The target is the exodeoxyribonuclease 7 small subunit from Erysipelotrichaceae: MENKMTFRERMNRLDTVVNQLERNEVELEDAIDLLKEALTIVKSCDEQLQGFEAQVAQLIGDEGEAEHE

The starting binder is an antibody Fv: VH: QVQLQQPGTELVKPGASVKLSCKASGYTFTSSDMHWVKQRPGQGLEWIGHINAGSGDTNYNEKFKRMATLTVDKSSSTAYMQLSSLTSEDSAVYYCARSLVPGSVLLKYWGQGTSVTVSS VL: EIQMTQTTSSLSASLGDRVTISCRASQDLDGNLNWYQQKPDGTVKLLIYYADNLASGVPSRFSGSGSGTDYSLTISNLEQEDIATYFCQQVLSTPWTFGGGTKLEIK

Co-folded model of the target and the binder:
């Protein structure tokens, strides 16, 4: 039974972090840590999207033709 | 400089309530969550919950939901945790800790803790 | 609720040593793990977030590693100021939970 954050949960956390950075309400050292947190969340989202892309490719993988590369 | 100021000690009788304070300075109080953490002597840390200092929205560990109430006073930049119906098992140090922004999991700034002793 | 285990409750080491503190979760955390330092006077400081990110202002001799259920904190050149108790914390889902702590002493 997996207990990983969903894509929506990750995006919600990212949106909160980004919005606070845009308000310029944090000191420089804290902004650096927030940026690193945001980048970590983006990386996790990218990994989930790559997994989703593989699932979609498998679903439409009934190809009788070679697609471009 | 960010500071979270907590009183050092509280002595409380069983069955009573106590309201613990955490006075924040050095940042925009309403732009982050305030978290509360319990540490019993010789034991680990337990997360109690947090409050968004801007909206007042709360999220509680179910274990503490019936005894802990989180509030804020924006005008004094102070977060409060009220603990009710105290027993000897509630004797602990209680920390406040600030996240950097709402929703962040980074508890970067901590108060020094309030030692609560429950005895008859 | 996710259980966090730090099997070693106490550890002694010499100045200059490389020390590794372990933390195990009851389920895959996907890197959602932080490390904290608690000094003897009770002062708490965030060291590492998301398994391997060094918090600003933390000395570079601290590092974090691990994935899945197994995580580690490493101090590569132990200094006197590193006398403290170290806690891991999962931040994957609420309630957030902490390990029991590992007390580090300098012999």
């Amino acid at each position: 039974m997996e207990n990983k954050m969903t894509f929506r949960e990750r995006m919600n956390r990212l949106d909160t972090v980004v919005n606070q950075l845009e308000r310029n309400e944090v000191e420089l050292e804290d902004a650096i840590d927030l940026l690193k947190e945001a980048l970590t969340i983006v990386k996790s989202c990218d990994e989930q999207l790559q997994g989703f892309e593989a699932q979609v490719a498998q679903l439409i993988g009934d190809e009788g033709e070679a697609e471009h590369e | 400089q960010v500071q979270l100021q907590q009183p050092g000690t509280e002595l409380v009788k069983p069955g009573a309530s106590v309201k613990l304070s955490c006075k924040a300075s050095g940042y925009t109080f309403t732009s982050s969550d305030m978290h509360w953490v319990k540490q019993r002597p010789g034991q680990g840390l337990e997360w109690i919950g947090h409050i968004n200092a801007g909206s007042g929205d709360t999220n509680y560990n179910e274990k503490f939901k019936r005894m802990a109430t989180l509030t804020v006073d924006k005008s004094s930049s102070t977060a409060y945790m009220q603990l009710s119906s105290l027993t000897s098992e509630d004797s602990a140090v209680y920390y406040c800790a600030r996240s950097l922004v709402p929703g962040s999991v980074l508890l970067k700034y901590w108060g020094q803790g309030t030692s609560v002793t429950v005895s008859s | 609720e996710i259980q966090m285990t730090q099997t070693t409750s106490s550890l002694s080491a010499s100045l200059g040593d490389r020390v590794t503190i372990s933390c195990r979760a009851s389920q895959d955390l996907d890197g959602n793990l932080n490390w904290y330092q608690q000094k003897p006077d009770g002062t708490v400081k965030l060291l590492i977030y998301y398994a391997d990110n060094l918090a600003s202002g933390v000395p570079s001799r601290f590092s974090g590693s691990g994935s899945g259920t197994d995580y580690s904190l490493t101090i590569s050149n132990l200094e006197q100021e590193d006398i403290a108790t170290y806690f891991c914390q999962q931040v994957l889902s609420t309630p957030w939970t902490f390990g029991g702590g590992t007390k580090l002493e300098i012999k």

The site is largely helical, with an acidic stretch running from Glu29 through Asp30 and Asp33 to Glu37. CDR-H3 and the region around CDR-L2 meet this stretch, while CDR-L1 faces the basic Lys4 and Arg10. Antibody residues are labelled VH or VL and numbered sequentially along each chain; unlabelled residues are the target's. Every structure and every verdict on binding here is computed, not measured.

## Candidate 1: VH 31 and 105

Changing VH serine 31 to asparagine and VH valine 105 to proline leaves predicted binding essentially unchanged. VH Asn31 keeps the hydrogen bond to Glu25, and its backbone adds one to Gln20. Proline has no amide hydrogen to donate, and the backbone bond from VH 105 to Glu37 disappears. Gain and loss may cancel. The starting design remains the current lead.

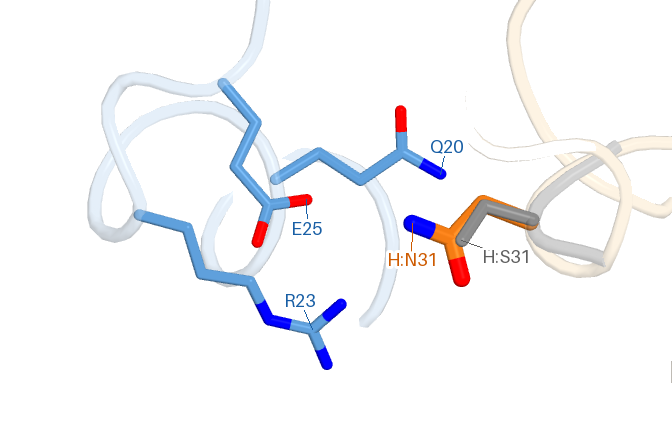
VH serine 31 to asparagine near Gln20, Arg23 and Glu25, with the old binder laid onto the new pose, the old side chain gray, the new one orange and target residues blue. Here and below, any dashes link polar atoms that lie close in one sampled model; only those that persist from model to model count as bonds in the text.

## Candidate 2: VL 56

With VL serine 56 changed to arginine, predicted binding is about the same. Serine's hydroxyl hydrogen-bonds to Asp33 and the Glu29 backbone. Arginine instead lies against Glu29 and Ile32, keeping the backbone bond to Asp33 but forming no salt bridge despite its acidic neighbors. The change is not kept.

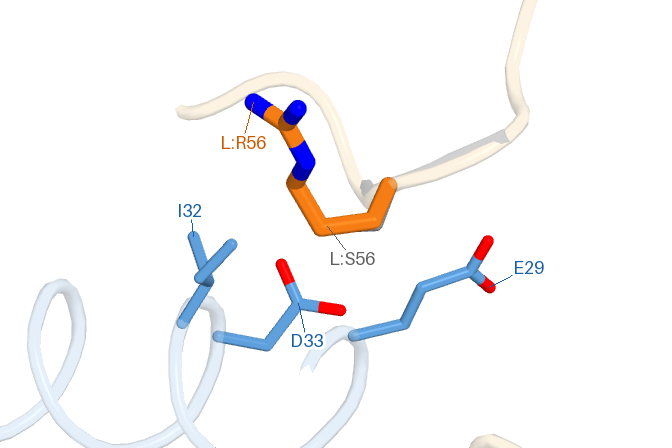
VL serine 56 to arginine, with Glu29, Ile32 and Asp33.

## Candidate 3: VL 50 and 55

Together, VL tyrosine 50 to arginine and VL alanine 55 to tyrosine are predicted to impair binding severely. VL Tyr50 hydrogen-bonds to Arg13 and Glu37 and rests against Glu37 and Thr40, while VL Ala55 only grazes Asp33. The candidate cannot be placed reliably, so its new contacts are unknown and neither change can be singled out.

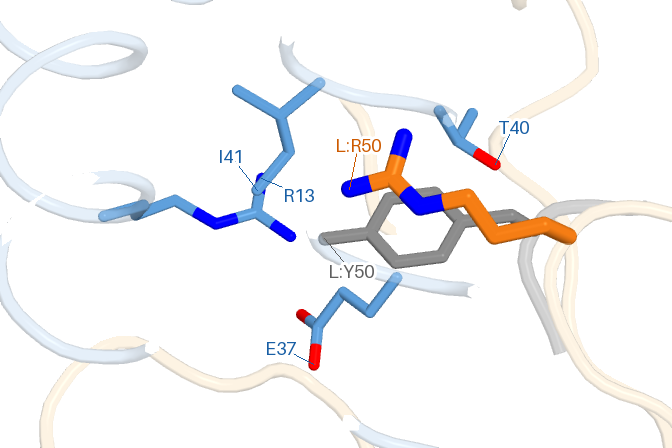
VL tyrosine 50 to arginine, with Arg13, Glu37, Thr40 and Ile41.

## Candidate 4: VH 101

VH valine 101 to threonine makes no real difference to predicted binding. Both side chains nestle against Val17, Gln20 and Leu34. They have nearly the same shape, which suggests that fit matters more here than being wholly nonpolar. Valine stays.

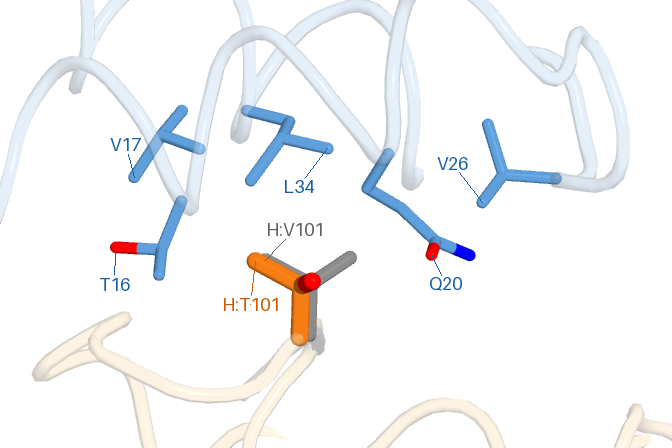
VH valine 101 to threonine, with Thr16, Val17, Gln20, Val26 and Leu34.

## Candidate 5: VH 103 and VL 50

Predicted binding is reduced when VH glycine 103 to tyrosine accompanies VL tyrosine 50 to arginine. Again there is no trustworthy pose. Arginine at VL 50 would put a positive charge near Arg13, a plausible problem in both candidates that carry it. But a large ring replacing VH Gly103, which just brushes Arg13, could also be responsible.

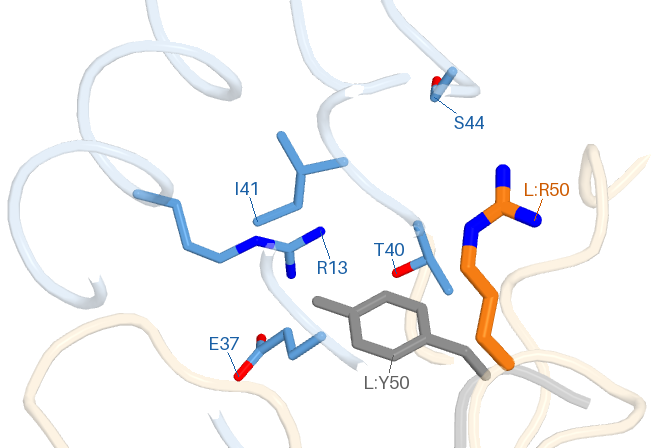
VL tyrosine 50 to arginine, with Arg13, Glu37, Thr40, Ile41 and Ser44.

## Candidate 6: VH 103 and 104, VL 27

This candidate changes VH glycine 103 to glutamine, VH serine 104 to lysine and VL glutamine 27 to leucine, and predicted binding is greatly reduced. In the current lead, VH Ser104 hydrogen-bonds to Glu37 and the other two hardly meet the target. Lysine might seem a natural partner for Glu37, but no dependable pose emerges. Crowding in CDR-H3 is one possible cause.

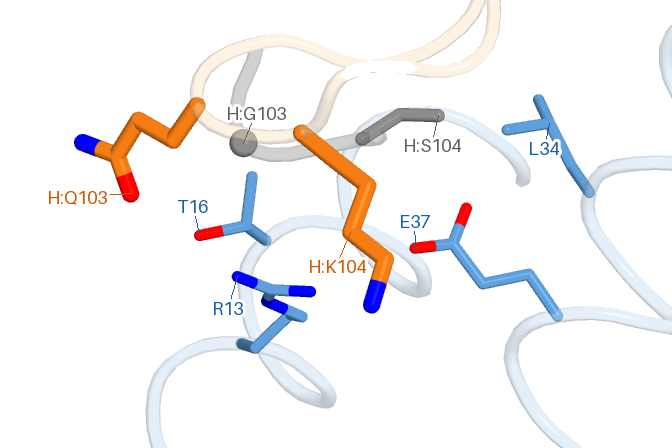
VH serine 104 to lysine and VH glycine 103 to glutamine, with Arg13, Thr16, Leu34 and Glu37.

## Candidate 7: VL 27 and 32

VL glutamine 27 to asparagine, paired with VL asparagine 32 to aspartate, is predicted to improve binding. VL Asn32 had no stable contact, whereas the similarly sized but negative aspartate forms salt bridges with Arg10 and Arg13. VL 27 merely loses a faint contact with Asn3. The charge pairing is the likelier explanation, though it is not tested alone. Both changes enter the current lead.

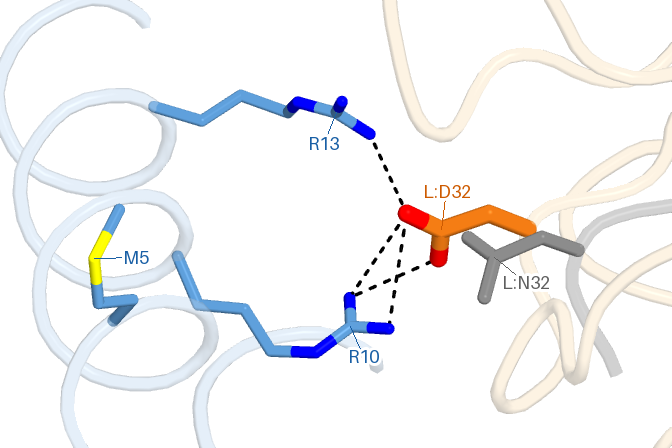
VL asparagine 32 to aspartate, with Met5, Arg10 and Arg13.

## Candidate 8: VL 56

Predicted binding is effectively unchanged by VL serine 56 to asparagine. Like arginine, asparagine gives up the hydroxyl's hydrogen bonds but keeps contact with Glu29 and the backbone bond to Asp33. Those shared contacts may be what this position contributes. Serine is retained.

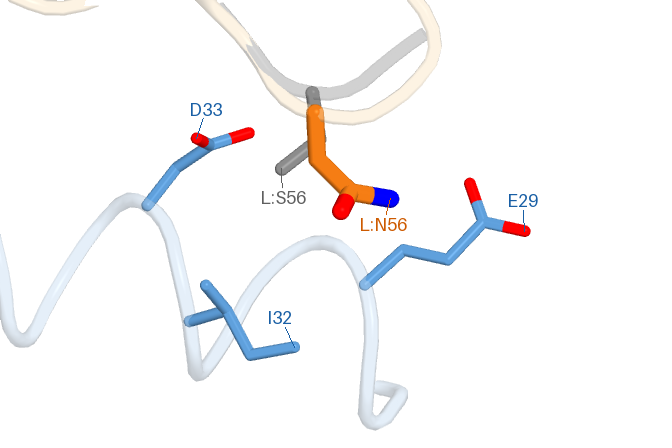
VL serine 56 to asparagine, with Glu29, Ile32 and Asp33.

## Candidate 9: VL 54

Swapping VL leucine 54 to asparagine also leaves predicted binding about where it was. Either residue hydrogen-bonds to Lys36 through its backbone, which probably explains why the side chain matters little. The current lead keeps leucine.

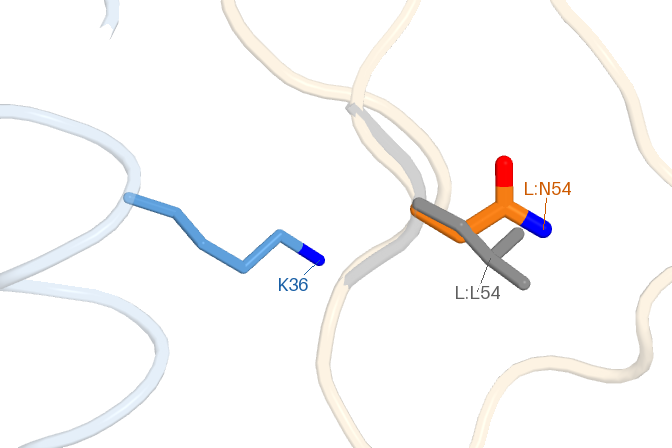
VL leucine 54 to asparagine, with Lys36.

## Candidate 10: VL 29

With VL leucine 29 changed to tyrosine, predicted binding is improved. Leucine skims Arg10, and tyrosine is just as marginal against Asn3 and Lys4, so direct contacts do not explain the result. Next door, however, VL Asp30 gains a salt bridge with Lys4 and a hydrogen bond to the Met5 backbone. The ring may help by repositioning CDR-L1. It is carried forward.

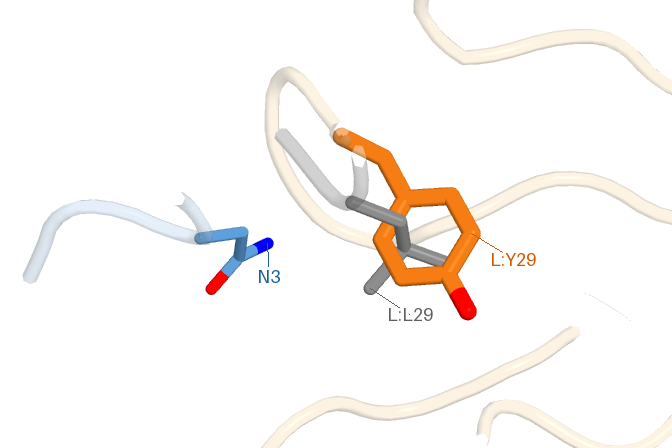
VL leucine 29 to tyrosine, with Asn3.

## Candidate 11: VH 53, 102 and 106

The combination of VH alanine 53 to serine, VH proline 102 to alanine and VH leucine 106 to glutamine is predicted to improve binding. VH 53 stays clear of the target, and VH 102 still rests on Gln20. Where leucine simply lay against Asp33 and Glu37, VH Gln106 hydrogen-bonds to Glu37 and the Asp33 backbone.

An amide plausibly suits this acidic surface better, although the credit cannot be divided. The gain comes despite losing the VH Lys108 salt bridge to Asp33 and the VL Tyr50 hydrogen bond to Glu37. All three changes join the current lead.

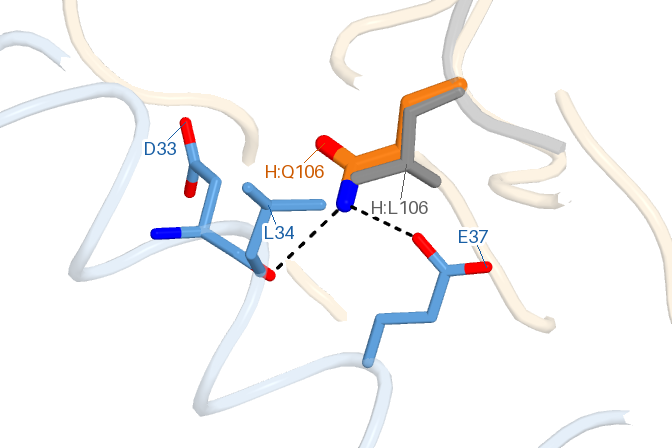
VH leucine 106 to glutamine, with Asp33, Leu34 and Glu37.

## Candidate 12: VH 31 and VL 32

Predicted binding is sharply reduced by VH serine 31 to aspartate together with VL aspartate 32 to phenylalanine. The uncharged ring touches Met5 and Ser44, and the salt bridges to Arg10 and Arg13 vanish. VH 31 also loses the contact it now has with Asn24, so both changes may contribute.

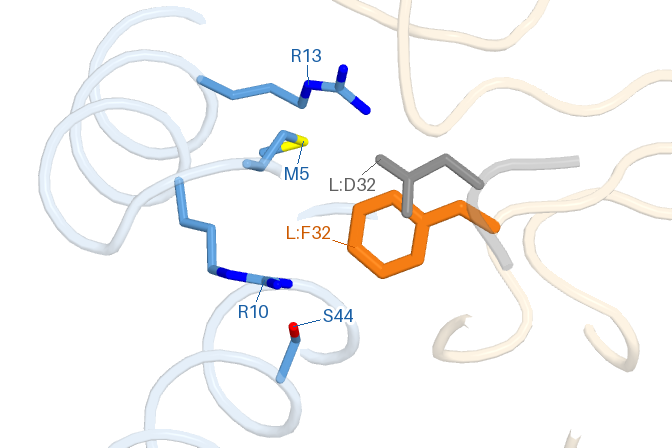
VL aspartate 32 to phenylalanine, with Met5, Arg10, Arg13 and Ser44.

## Candidate 13: VL 49

On its own, VL tyrosine 49 to glutamine is predicted to impair binding heavily. This framework tyrosine lies across Asp33, Lys36 and Glu37 and hydrogen-bonds to Asp33's side chain and backbone. The glutamine version yields no reliable pose, perhaps because a flexible amide cannot replace the ring's broad surface.

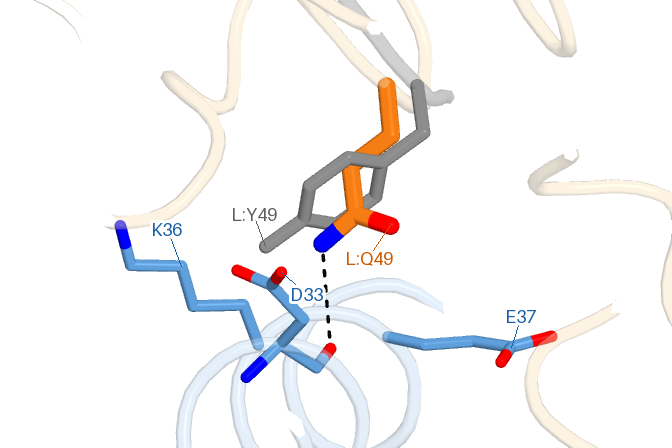
VL tyrosine 49 to glutamine, with Asp33, Lys36 and Glu37.

## Candidate 14: VL 32

When the only change is VL aspartate 32 to tyrosine, predicted binding is reduced. Tyrosine contacts Met5 and hydrogen-bonds to Arg10, but that apparently does not repay the lost salt bridges. This single change supports a preference for a small acidic residue here.

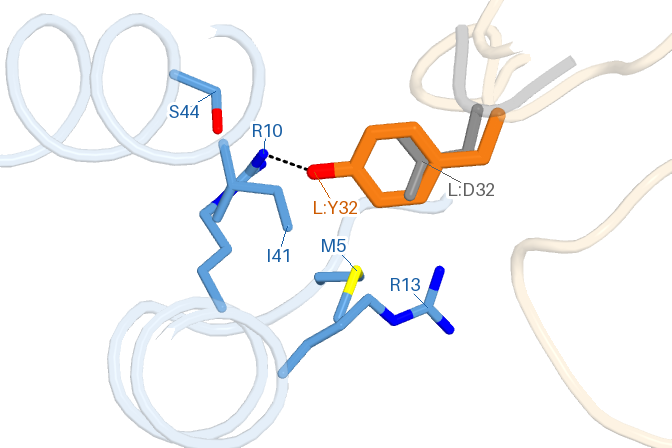
VL aspartate 32 to tyrosine, with Met5, Arg10, Arg13, Ile41 and Ser44.

## Candidate 15: VH 103 and VL 32

VH glycine 103 to asparagine plus VL aspartate 32 to asparagine leaves predicted binding much reduced. VL Asn32 offers a hydrogen bond to Arg13 in place of the salt bridges. VH Asn103 presses against Thr16, which glycine only approached, and contacts slip from VH Ser31 to Asn24, VH Ala102 to Gln20 and VH Gln106 to Asp33. Lost charge and a displaced loop could both be involved.

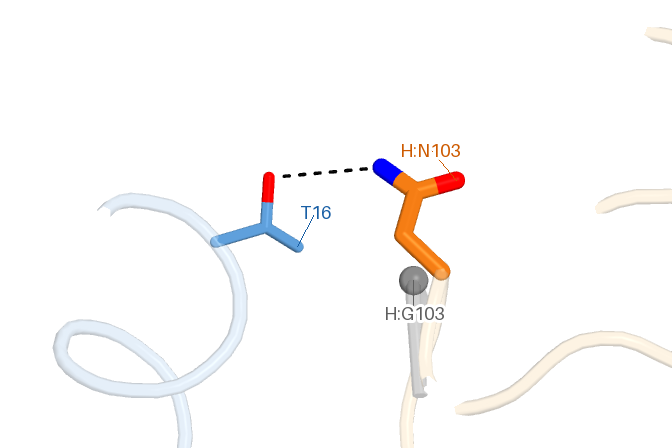
VH glycine 103 to asparagine, with Thr16.

## Candidate 16: VH 104

Changing VH serine 104 to asparagine is predicted to impair binding greatly. The hydrogen bond to Glu37 survives, yet VH Ser31, Ala102 and Gln106 lose the same contacts as in candidate 15. Even a modestly larger side chain seems to unseat CDR-H3, which would also fit the earlier result with lysine.

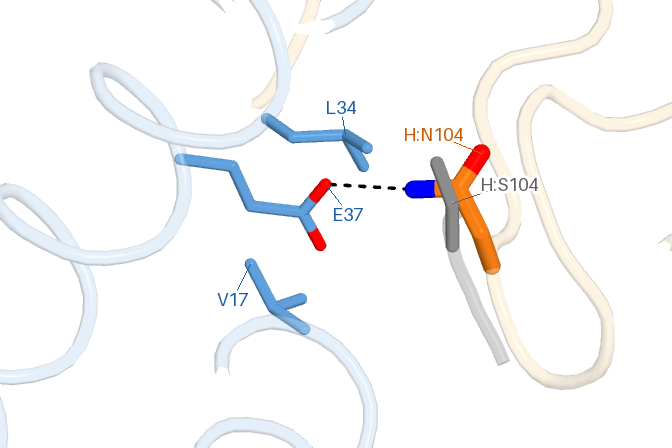
VH serine 104 to asparagine, with Val17, Leu34 and Glu37.

## What this target wants

The best design is candidate 11, with predicted binding greatly improved over the start and a moderately confident modelled interface. Its new residues are VH Ser53, Ala102 and Gln106 and VL Asn27, Tyr29 and Asp32.

Its sequence is: VH: QVQLQQPGTELVKPGASVKLSCKASGYTFTSSDMHWVKQRPGQGLEWIGHINSGSGDTNYNEKFKRMATLTVDKSSSTAYMQLSSLTSEDSAVYYCARSLVAGSVQLKYWGQGTSVTVSS VL: EIQMTQTTSSLSASLGDRVTISCRASNDYDGDLNWYQQKPDGTVKLLIYYADNLASGVPSRFSGSGSGTDYSLTISNLEQEDIATYFCQQVLSTPWTFGGGTKLEIK

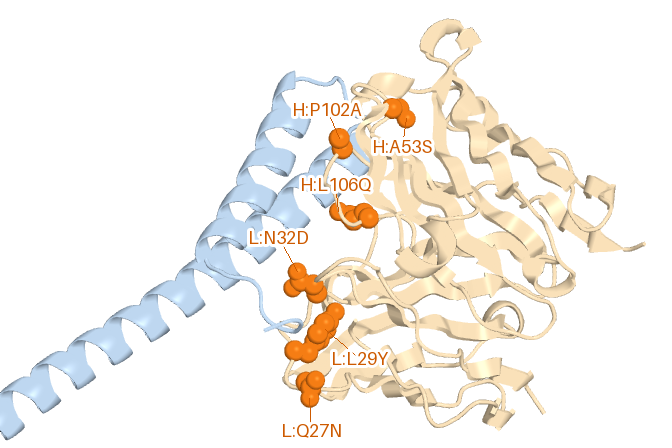
The whole final complex, with the target pale blue, the binder pale orange and side chains that differ from the start as orange spheres.

The predictions favor acidic residues opposite the target's basic patch: aspartate at VL 32 for Arg10 and Arg13, alongside VL Asp30 for Lys4 and Arg10, with tyrosine at VL 29 apparently helping indirectly. Along the acidic helix they favor tyrosine at VL 49, a small serine at VH 104 and, less certainly, glutamine at VH 106 and tyrosine at VL 50. VH Leu100, Lys108 and Tyr109 also meet Asp30, but are untested. VL 54 and 56 tolerate the alternatives tried, and VH 101 accepts valine or threonine.

The predictions argue against removing the charge at VL 32, replacing the ring at VL 49 or enlarging VH 104. Larger residues at VH 103 and arginine at VL 50 also look best avoided, although they appear only alongside other changes.